The target is the magnesium transporter MgtE N-terminal domain-containing protein from Vibrio parahaemolyticus.

Target sequence: MMIDSSQLQINRKVPHLLAEIIKAIESTEDLSFLKDYQEAQIANILESVNIAYRKRVIEAVPPEKYWTVLNLLRYDTAKHIHQSLNKELQHERLAYITDSELIIFADFLPTEFVDEYLIDQSEESVAHIQQALSYEITKWGDMPSRIF

Starting nanobody, numbered sequentially along the chain: QVQLVESGGGSVQAGGSLRLSCAASGNIKGIALYGWFRQAPGKEREGVAALLRVDGNTYYADSVKGRFTVSLDNAKNTVYLQMNSLKPEDTALYYCAALRLYRLLRGGGAEDFDYWGQGTQVTVSA

Computed backbone of the complex, before any changes:
Amino acid sequence: MMIDSSQLQINRKVPHLLAEIIKAIESTEDLSFLKDYQEAQIANILESVNIAYRKRVIEAVPPEKYWTVLNLLRYDTAKHIHQSLNKELQHERLAYITDSELIIFADFLPTEFVDEYLIDQSEESVAHIQQALSYEITKWGDMPSRIF
Amino acid sequence: QVQLVESGGGSVQAGGSLRLSCAASGNIKGIALYGWFRQAPGKEREGVAALLRVDGNTYYADSVKGRFTVSLDNAKNTVYLQMNSLKPEDTALYYCAALRLYRLLRGGGAEDFDYWGQGTQVTVSA
Repeated sequence: MMIDSSQLQINRKVPHLLAEIIKAIESTEDLSFLKDYQEAQIANILESVNIAYRKRVIEAVPPEKYWTVLNLLRYDTAKHIHQSLNKELQHERLAYITDSELIIFADFLPTEFVDEYLIDQSEESVAHIQQALSYEITKWGDMPSRIF
Repeated sequence: QVQLVESGGGSVQAGGSLRLSCAASGNIKGIALYGWFRQAPGKEREGVAALLRVDGNTYYADSVKGRFTVSLDNAKNTVYLQMNSLKPEDTALYYCAALRLYRLLRGGGAEDFDYWGQGTQVTVSA
């Protein structure tokens, strides 16, 4: 056990964590030790590892840390990693999504999930989420050509 | 489940005005866009006007711009289409429709509207 009062020494430890992950994967060992690392450390690893290792790494990330880790990745990397999970694992992680993460990642969420999410929200939250998502869509979209 | 009920159709002489209403009920939290469409006999259905629910922004087909106005009464969840300076070529069955937010997120357009009213007839005589 190590107590580290400097909680943000993430980059200094990335080479060690990468070596541990590669060793564990090549030795067919589990990656449960990832639960002891900060989300930023895990995100740096996911950007650094061979694509073949990303699935093993992300599956070992605790579900409660999942969206925080994805939000630290490049968007295309986050999308590809999420889509690499089987549907059961995707569903489990959706239970931990926050309003802000839903807005960020809406493009690759399941078709009806956003509607179901809104049913359980307050009217104030619904208005905020809809405004944020509608603004992002209409800012780049040509609404007349889509409708007319 | 969302229900859309149109009213206000009828017959009018060219140059006249009509106001269509569309009452929305049910689980409307997921609706992002209301639209008005029309279909004349022997023609394809075409979009007429649309309104983004969250901020009230409106969009119009070129053929009706300046003559038609779409609006929303949030308190009544009722969408209106005010039609002025009507022409015989505006004769059609007019439909209210609603597009869910996730459809809009996926690039959805006219073909992806989830909910439709039964339509209300507008007839404009010369």

Every structure and effect on binding described here is computed, not measured.

Introduce V54A in CDR2 and what you get is a predicted improvement in binding. Val54 lies against the target's Gln130 and Gln131, whereas alanine meets only Gln130, and the binder's Leu33 gains contact with target Met143. The branched valine may be too bulky this close to the target helix. The variant becomes the template, the best design so far, on which further swaps are made.

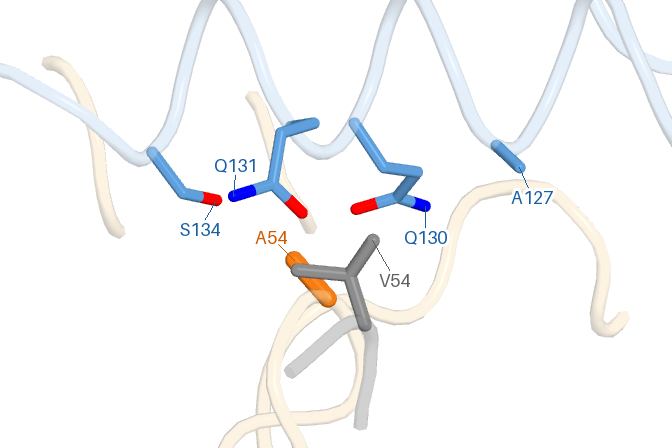
V54A beside target Gln130 and Gln131, with the old side chain gray, the new one orange and target residues blue. These views use one predicted model apiece and draw its polar contacts as dashes; the discussion ignores those that don't recur across predictions.

If A54L is made, binding to the target is likely to be far poorer. Alanine rests on target Gln130, but with leucine the binder cannot be placed reliably, which supports the idea that space here is tight. Ala54 stays.

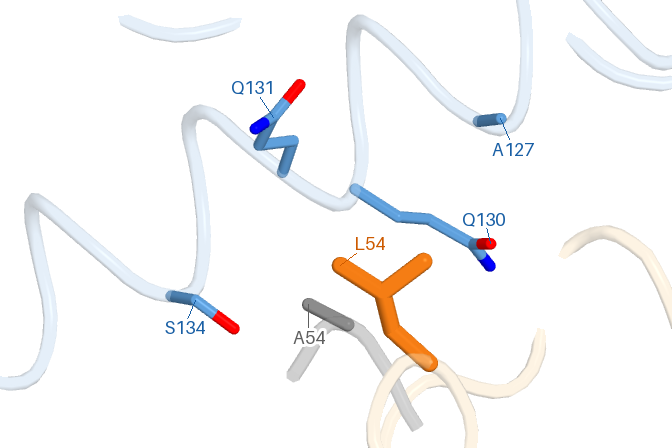
A54L with target Ala127, Gln130, Gln131 and Ser134.

The A32G swap in CDR1 is predicted to leave this binder better able to bind the target. Both residues only graze target Gln130, but elsewhere the binder's Leu52 and Leu101 reach target Ile137, and its Leu105 reaches Glu136. Losing the methyl group may let the neighboring loops settle closer. Gly32 joins the template.

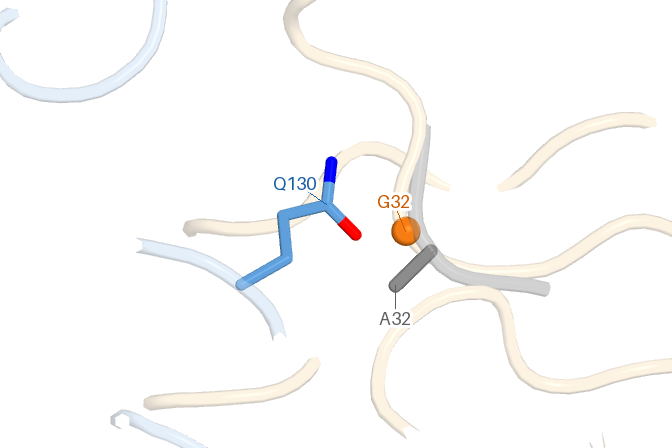
A32G beside target Gln130.

Introduce Y102Q in CDR3 and you get no real shift in modelled binding. Tyrosine lies on target Thr111, Glu112 and Asp115. Glutamine touches Thr111 and Val114 and hydrogen-bonds to the backbone of Ala106 and Leu109, while the binder's Leu105 picks up target Ile137. The new bonds may simply offset the lost ring, and the template keeps Tyr102.

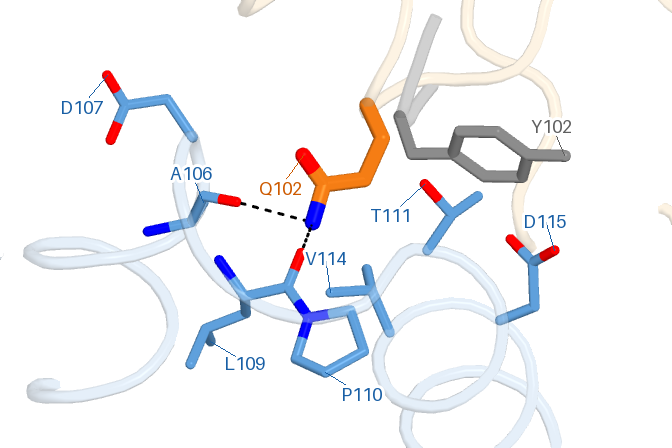
Y102Q among target Ala106, Leu109, Thr111, Val114 and Asp115.

If L104Q and R106N are made together in CDR3, binding is expected to be much poorer. In the template, Leu104 covers target Ile137 and bonds through its backbone to Arg146, while Arg106 hydrogen-bonds to the backbone of target Leu109. The variant has no dependable placement and is dropped. A polar group on a hydrophobic patch or a shorter reach at 106 could each be responsible.

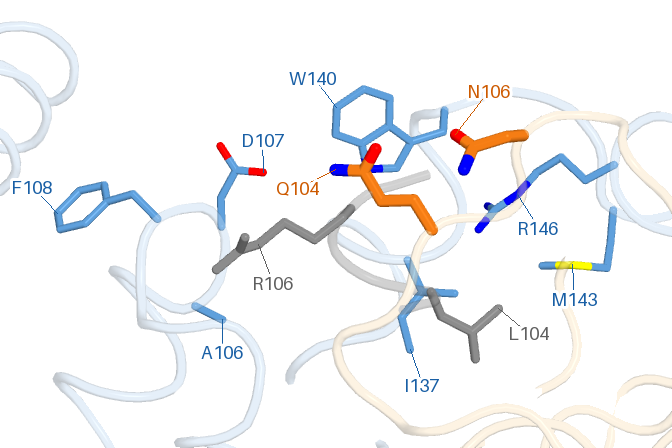
L104Q and R106N laid onto the earlier design's pose, near target Asp107, Ile137, Met143 and Arg146.

The Y102R variant is predicted to be about as able to bind as the template. Arginine keeps tyrosine's contact with target Thr111 but loses Glu112 and Asp115. Despite its positive charge, it forms a salt bridge with neither acid. The template is unchanged.

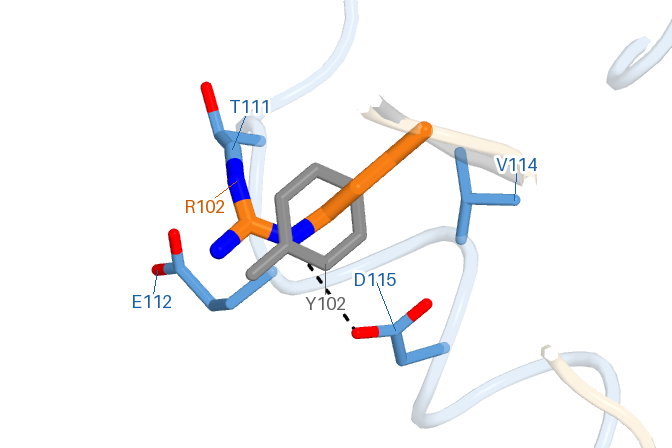
Y102R with target Thr111, Glu112, Val114 and Asp115.

Introduce G32L in CDR1 with Y59P in CDR2 and the result is a steep decline in computed binding, with no trustworthy pose. Gly32 only skims target Gln130, while Tyr59 lies across target Met143, Pro144 and Phe148. Leucine may crowd the loops, and proline removes the aromatic ring and may distort the backbone. The effects cannot be separated, and neither swap is kept.

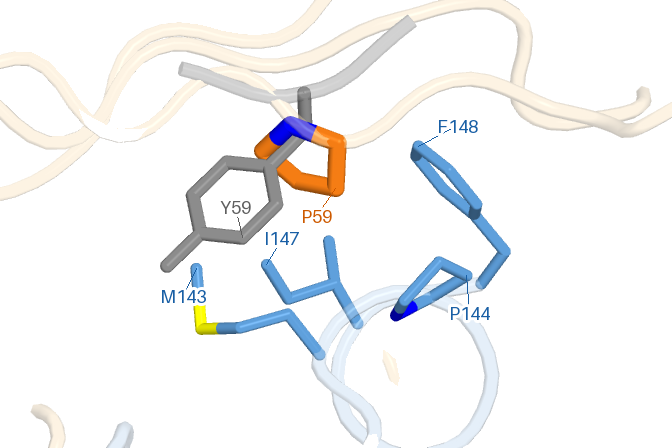
Y59P with target Met143, Pro144, Ile147 and Phe148.

If A54V is made, restoring the starting residue, binding is predicted to be far poorer. Valine adds target Gln131 to alanine's Gln130 contact. The binder's Leu105 gains target Ile137, but its Tyr102 loses Asp115. Crowding is again plausible, though the contacts do not explain so large a loss. Ala54 remains.

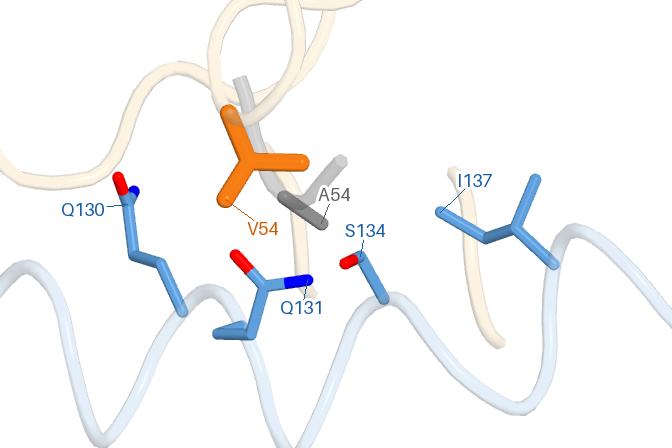
A54V near target Gln130, Gln131, Ser134 and Ile137.

Pairing L101I with Y102Q in CDR3 is expected to leave the binder better able to bind. Isoleucine retains leucine's contacts with target Gln130 and Ile137 and adds Leu133. Gln102 again bonds to the backbone of target Ala106 and Leu109, and now both it and the binder's Arg106 hydrogen-bond to Thr111. Binder Leu105 replaces Leu52 against target Ile137 but loses a backbone bond to Trp140. Since Y102Q alone is neutral, the gain seems to need Ile101, by itself or with the glutamine. Both enter the template.

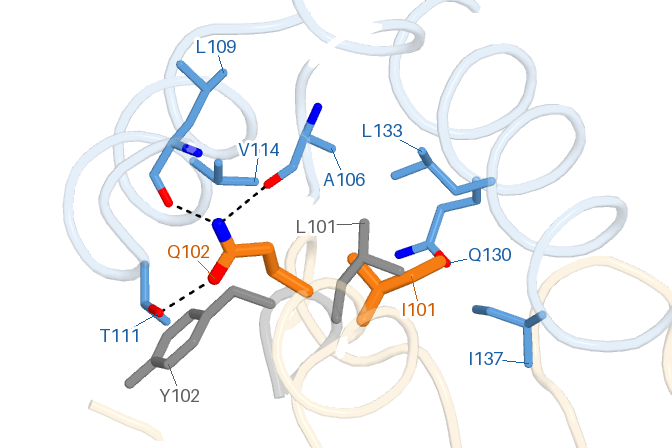
L101I and Y102Q with target Ala106, Leu109, Thr111, Gln130, Leu133 and Ile137.

Introduce Q102P and you get a large predicted decline in binding. Proline touches target Ala106 and Val114 but cannot make glutamine's hydrogen bonds. Although some contacts return elsewhere, the binder's Ile101, Leu104 and Arg106 lose those with target Ile137, Met143 and Thr111, respectively, suggesting that the rigid ring also disturbs the loop. Gln102 stays.

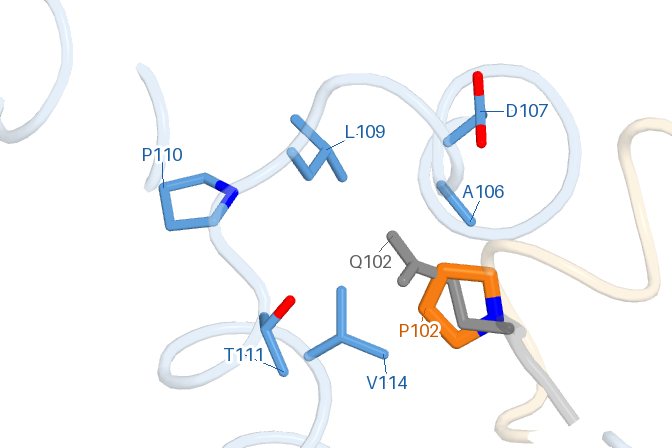
Q102P among target Ala106, Leu109, Thr111 and Val114.

If G108A is made in CDR3, binding is expected to be better. Either residue bonds through its backbone to target Arg146, so the contacts do not explain the gain. Alanine may steady the loop by limiting its flexibility. The template takes on Ala108.

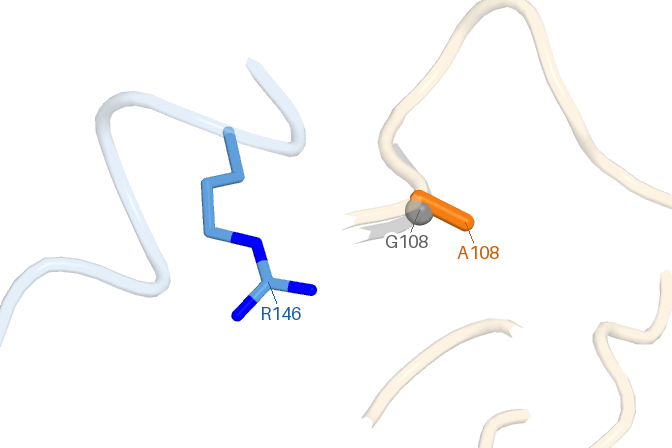
G108A beside target Arg146.

The R100S swap in CDR3 is modelled as leaving the binder less able to bind. Arginine forms a salt bridge with target Asp115, whereas the short, neutral serine hardly reaches Asp115 or Thr111. The missing charge pair is the likely cost, and Arg100 is retained.

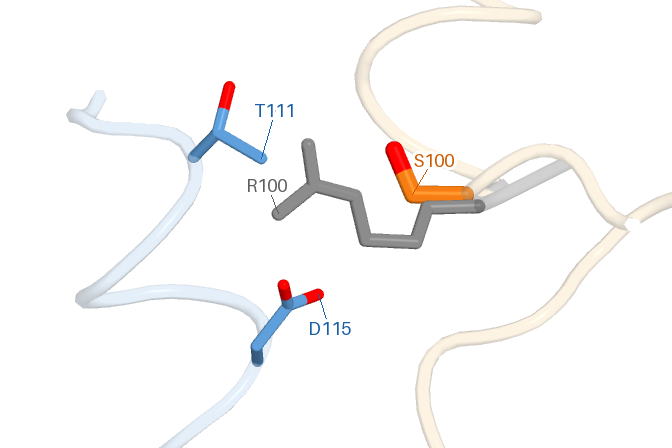
R100S with target Thr111 and Asp115.

Introduce I31T in CDR1 and predicted binding scarcely shifts. The hydrogen bond to target Gln130 comes from this residue's backbone and survives the swap, which probably explains why the side chain matters little. The template keeps Ile31.

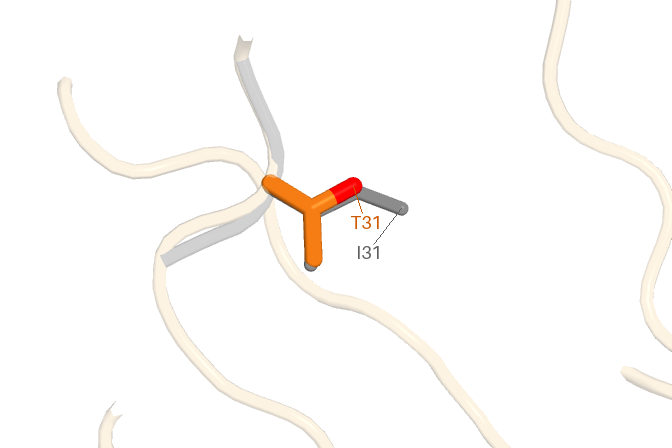
I31T, with no target residue close enough to be drawn.

If K29I is made in CDR1, binding is expected to be much poorer. Isoleucine preserves the contacts with target Leu118, Ile119 and Val126 and the backbone bond to Gln130. It lacks the amino group with which lysine bonds to the backbone of Ile119 and Gln121, where a target helix ends. That loss apparently outweighs a new bond from binder Gln102 to the backbone of target Thr111. Lys29 stays.

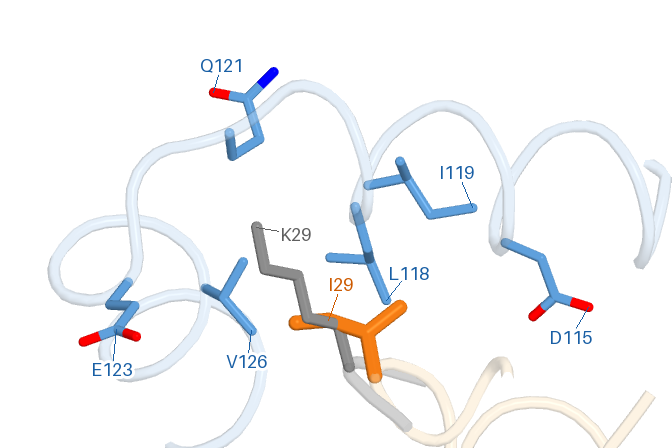
K29I near target Leu118, Ile119, Gln121 and Val126.

The variant with L33A in CDR1 and R100I in CDR3 is predicted to be far less able to bind. Ala33 loses leucine's hold on target Ile147, and Ile100 trades the Asp115 salt bridge for contact with target Thr111. The binder's Ile101 also leaves target Ile137, and its Leu105 exchanges Asp107 for Leu133. R100S suggests that the salt bridge is part of the cost, but each swap's share is unknown. Neither is adopted.

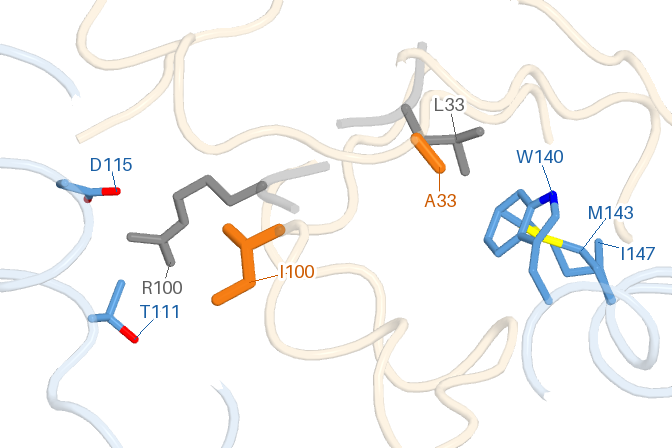
L33A and R100I with target Thr111, Asp115, Met143 and Ile147.

Introduce D55L in CDR2 and what you get is a sharp decline in modelled binding. Aspartate merely brushes target Gln131, while leucine lies against Gln130 and Gln131 and bonds through its backbone to Gln130. The whole pose shifts, however. The binder's Asn27 moves from target Ile119 to Asp115, its Lys29 stops resting on Ile119, and its Tyr59 leaves Phe148. The local gains seem to come at the expense of the wider fit, and Asp55 remains.

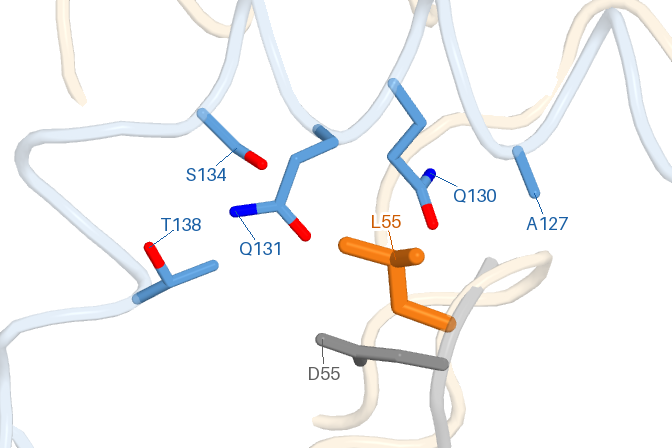
D55L with the old binder laid onto the new pose, near target Gln130, Gln131 and Ser134.

If L104W is made in CDR3, binding is predicted to be far poorer. Tryptophan keeps leucine's contacts with target Ile137 and Met143 and the backbone bond to Arg146, and spreads onto Arg146 and Ile147. The binder's Leu33, Leu52 and Ala54 gain contacts too, so lost contacts do not explain the result. The large ring may strain the fit. Leu104 stays.

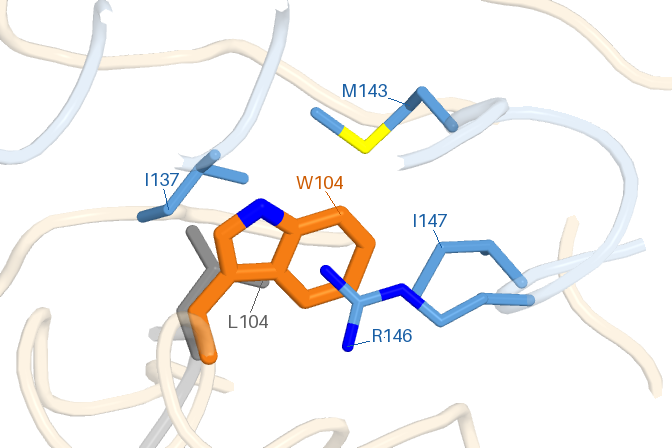
L104W with target Ile137, Met143, Arg146 and Ile147.

The best design carries A32G, V54A, L101I, Y102Q and G108A. It is predicted to bind far better than the starting nanobody, with moderate confidence in the modelled interface.

Final sequence: QVQLVESGGGSVQAGGSLRLSCAASGNIKGIGLYGWFRQAPGKEREGVAALLRADGNTYYADSVKGRFTVSLDNAKNTVYLQMNSLKPEDTALYYCAALRIQRLLRGAGAEDFDYWGQGTQVTVSA

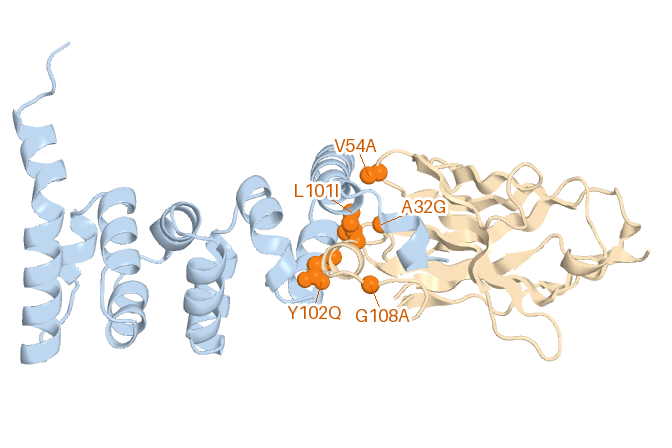
The final complex, with the target pale blue, the binder pale orange and side chains that differ from the start as orange spheres.

The predictions favor a binder with hydrophobic contacts flanked by well-placed polar groups. The binder's Ile101, Leu104 and Leu105 gather around target Ile137, while its Leu33, Tyr59, Ala61, Ala110 and Phe113 cover the stretch from Met143 to Phe148, though most of these are not tested singly. Among polar binder residues, the predictions favor Lys29 for bonding to the target backbone and a positive charge at 100 opposite target Asp115. Gln102, which also bonds to the target backbone, is favored in combination with Ile101.

Small residues suit the binder at other positions, namely glycine at 32 and alanine at 54 and 108, while position 31 accepts isoleucine or threonine. The predictions argue against valine or leucine at 54, leucine at 55, proline at 102 and tryptophan at 104, and against removing the charged ends of Lys29 or Arg100. On this target, a larger side chain can add contacts and still sharply lower predicted binding.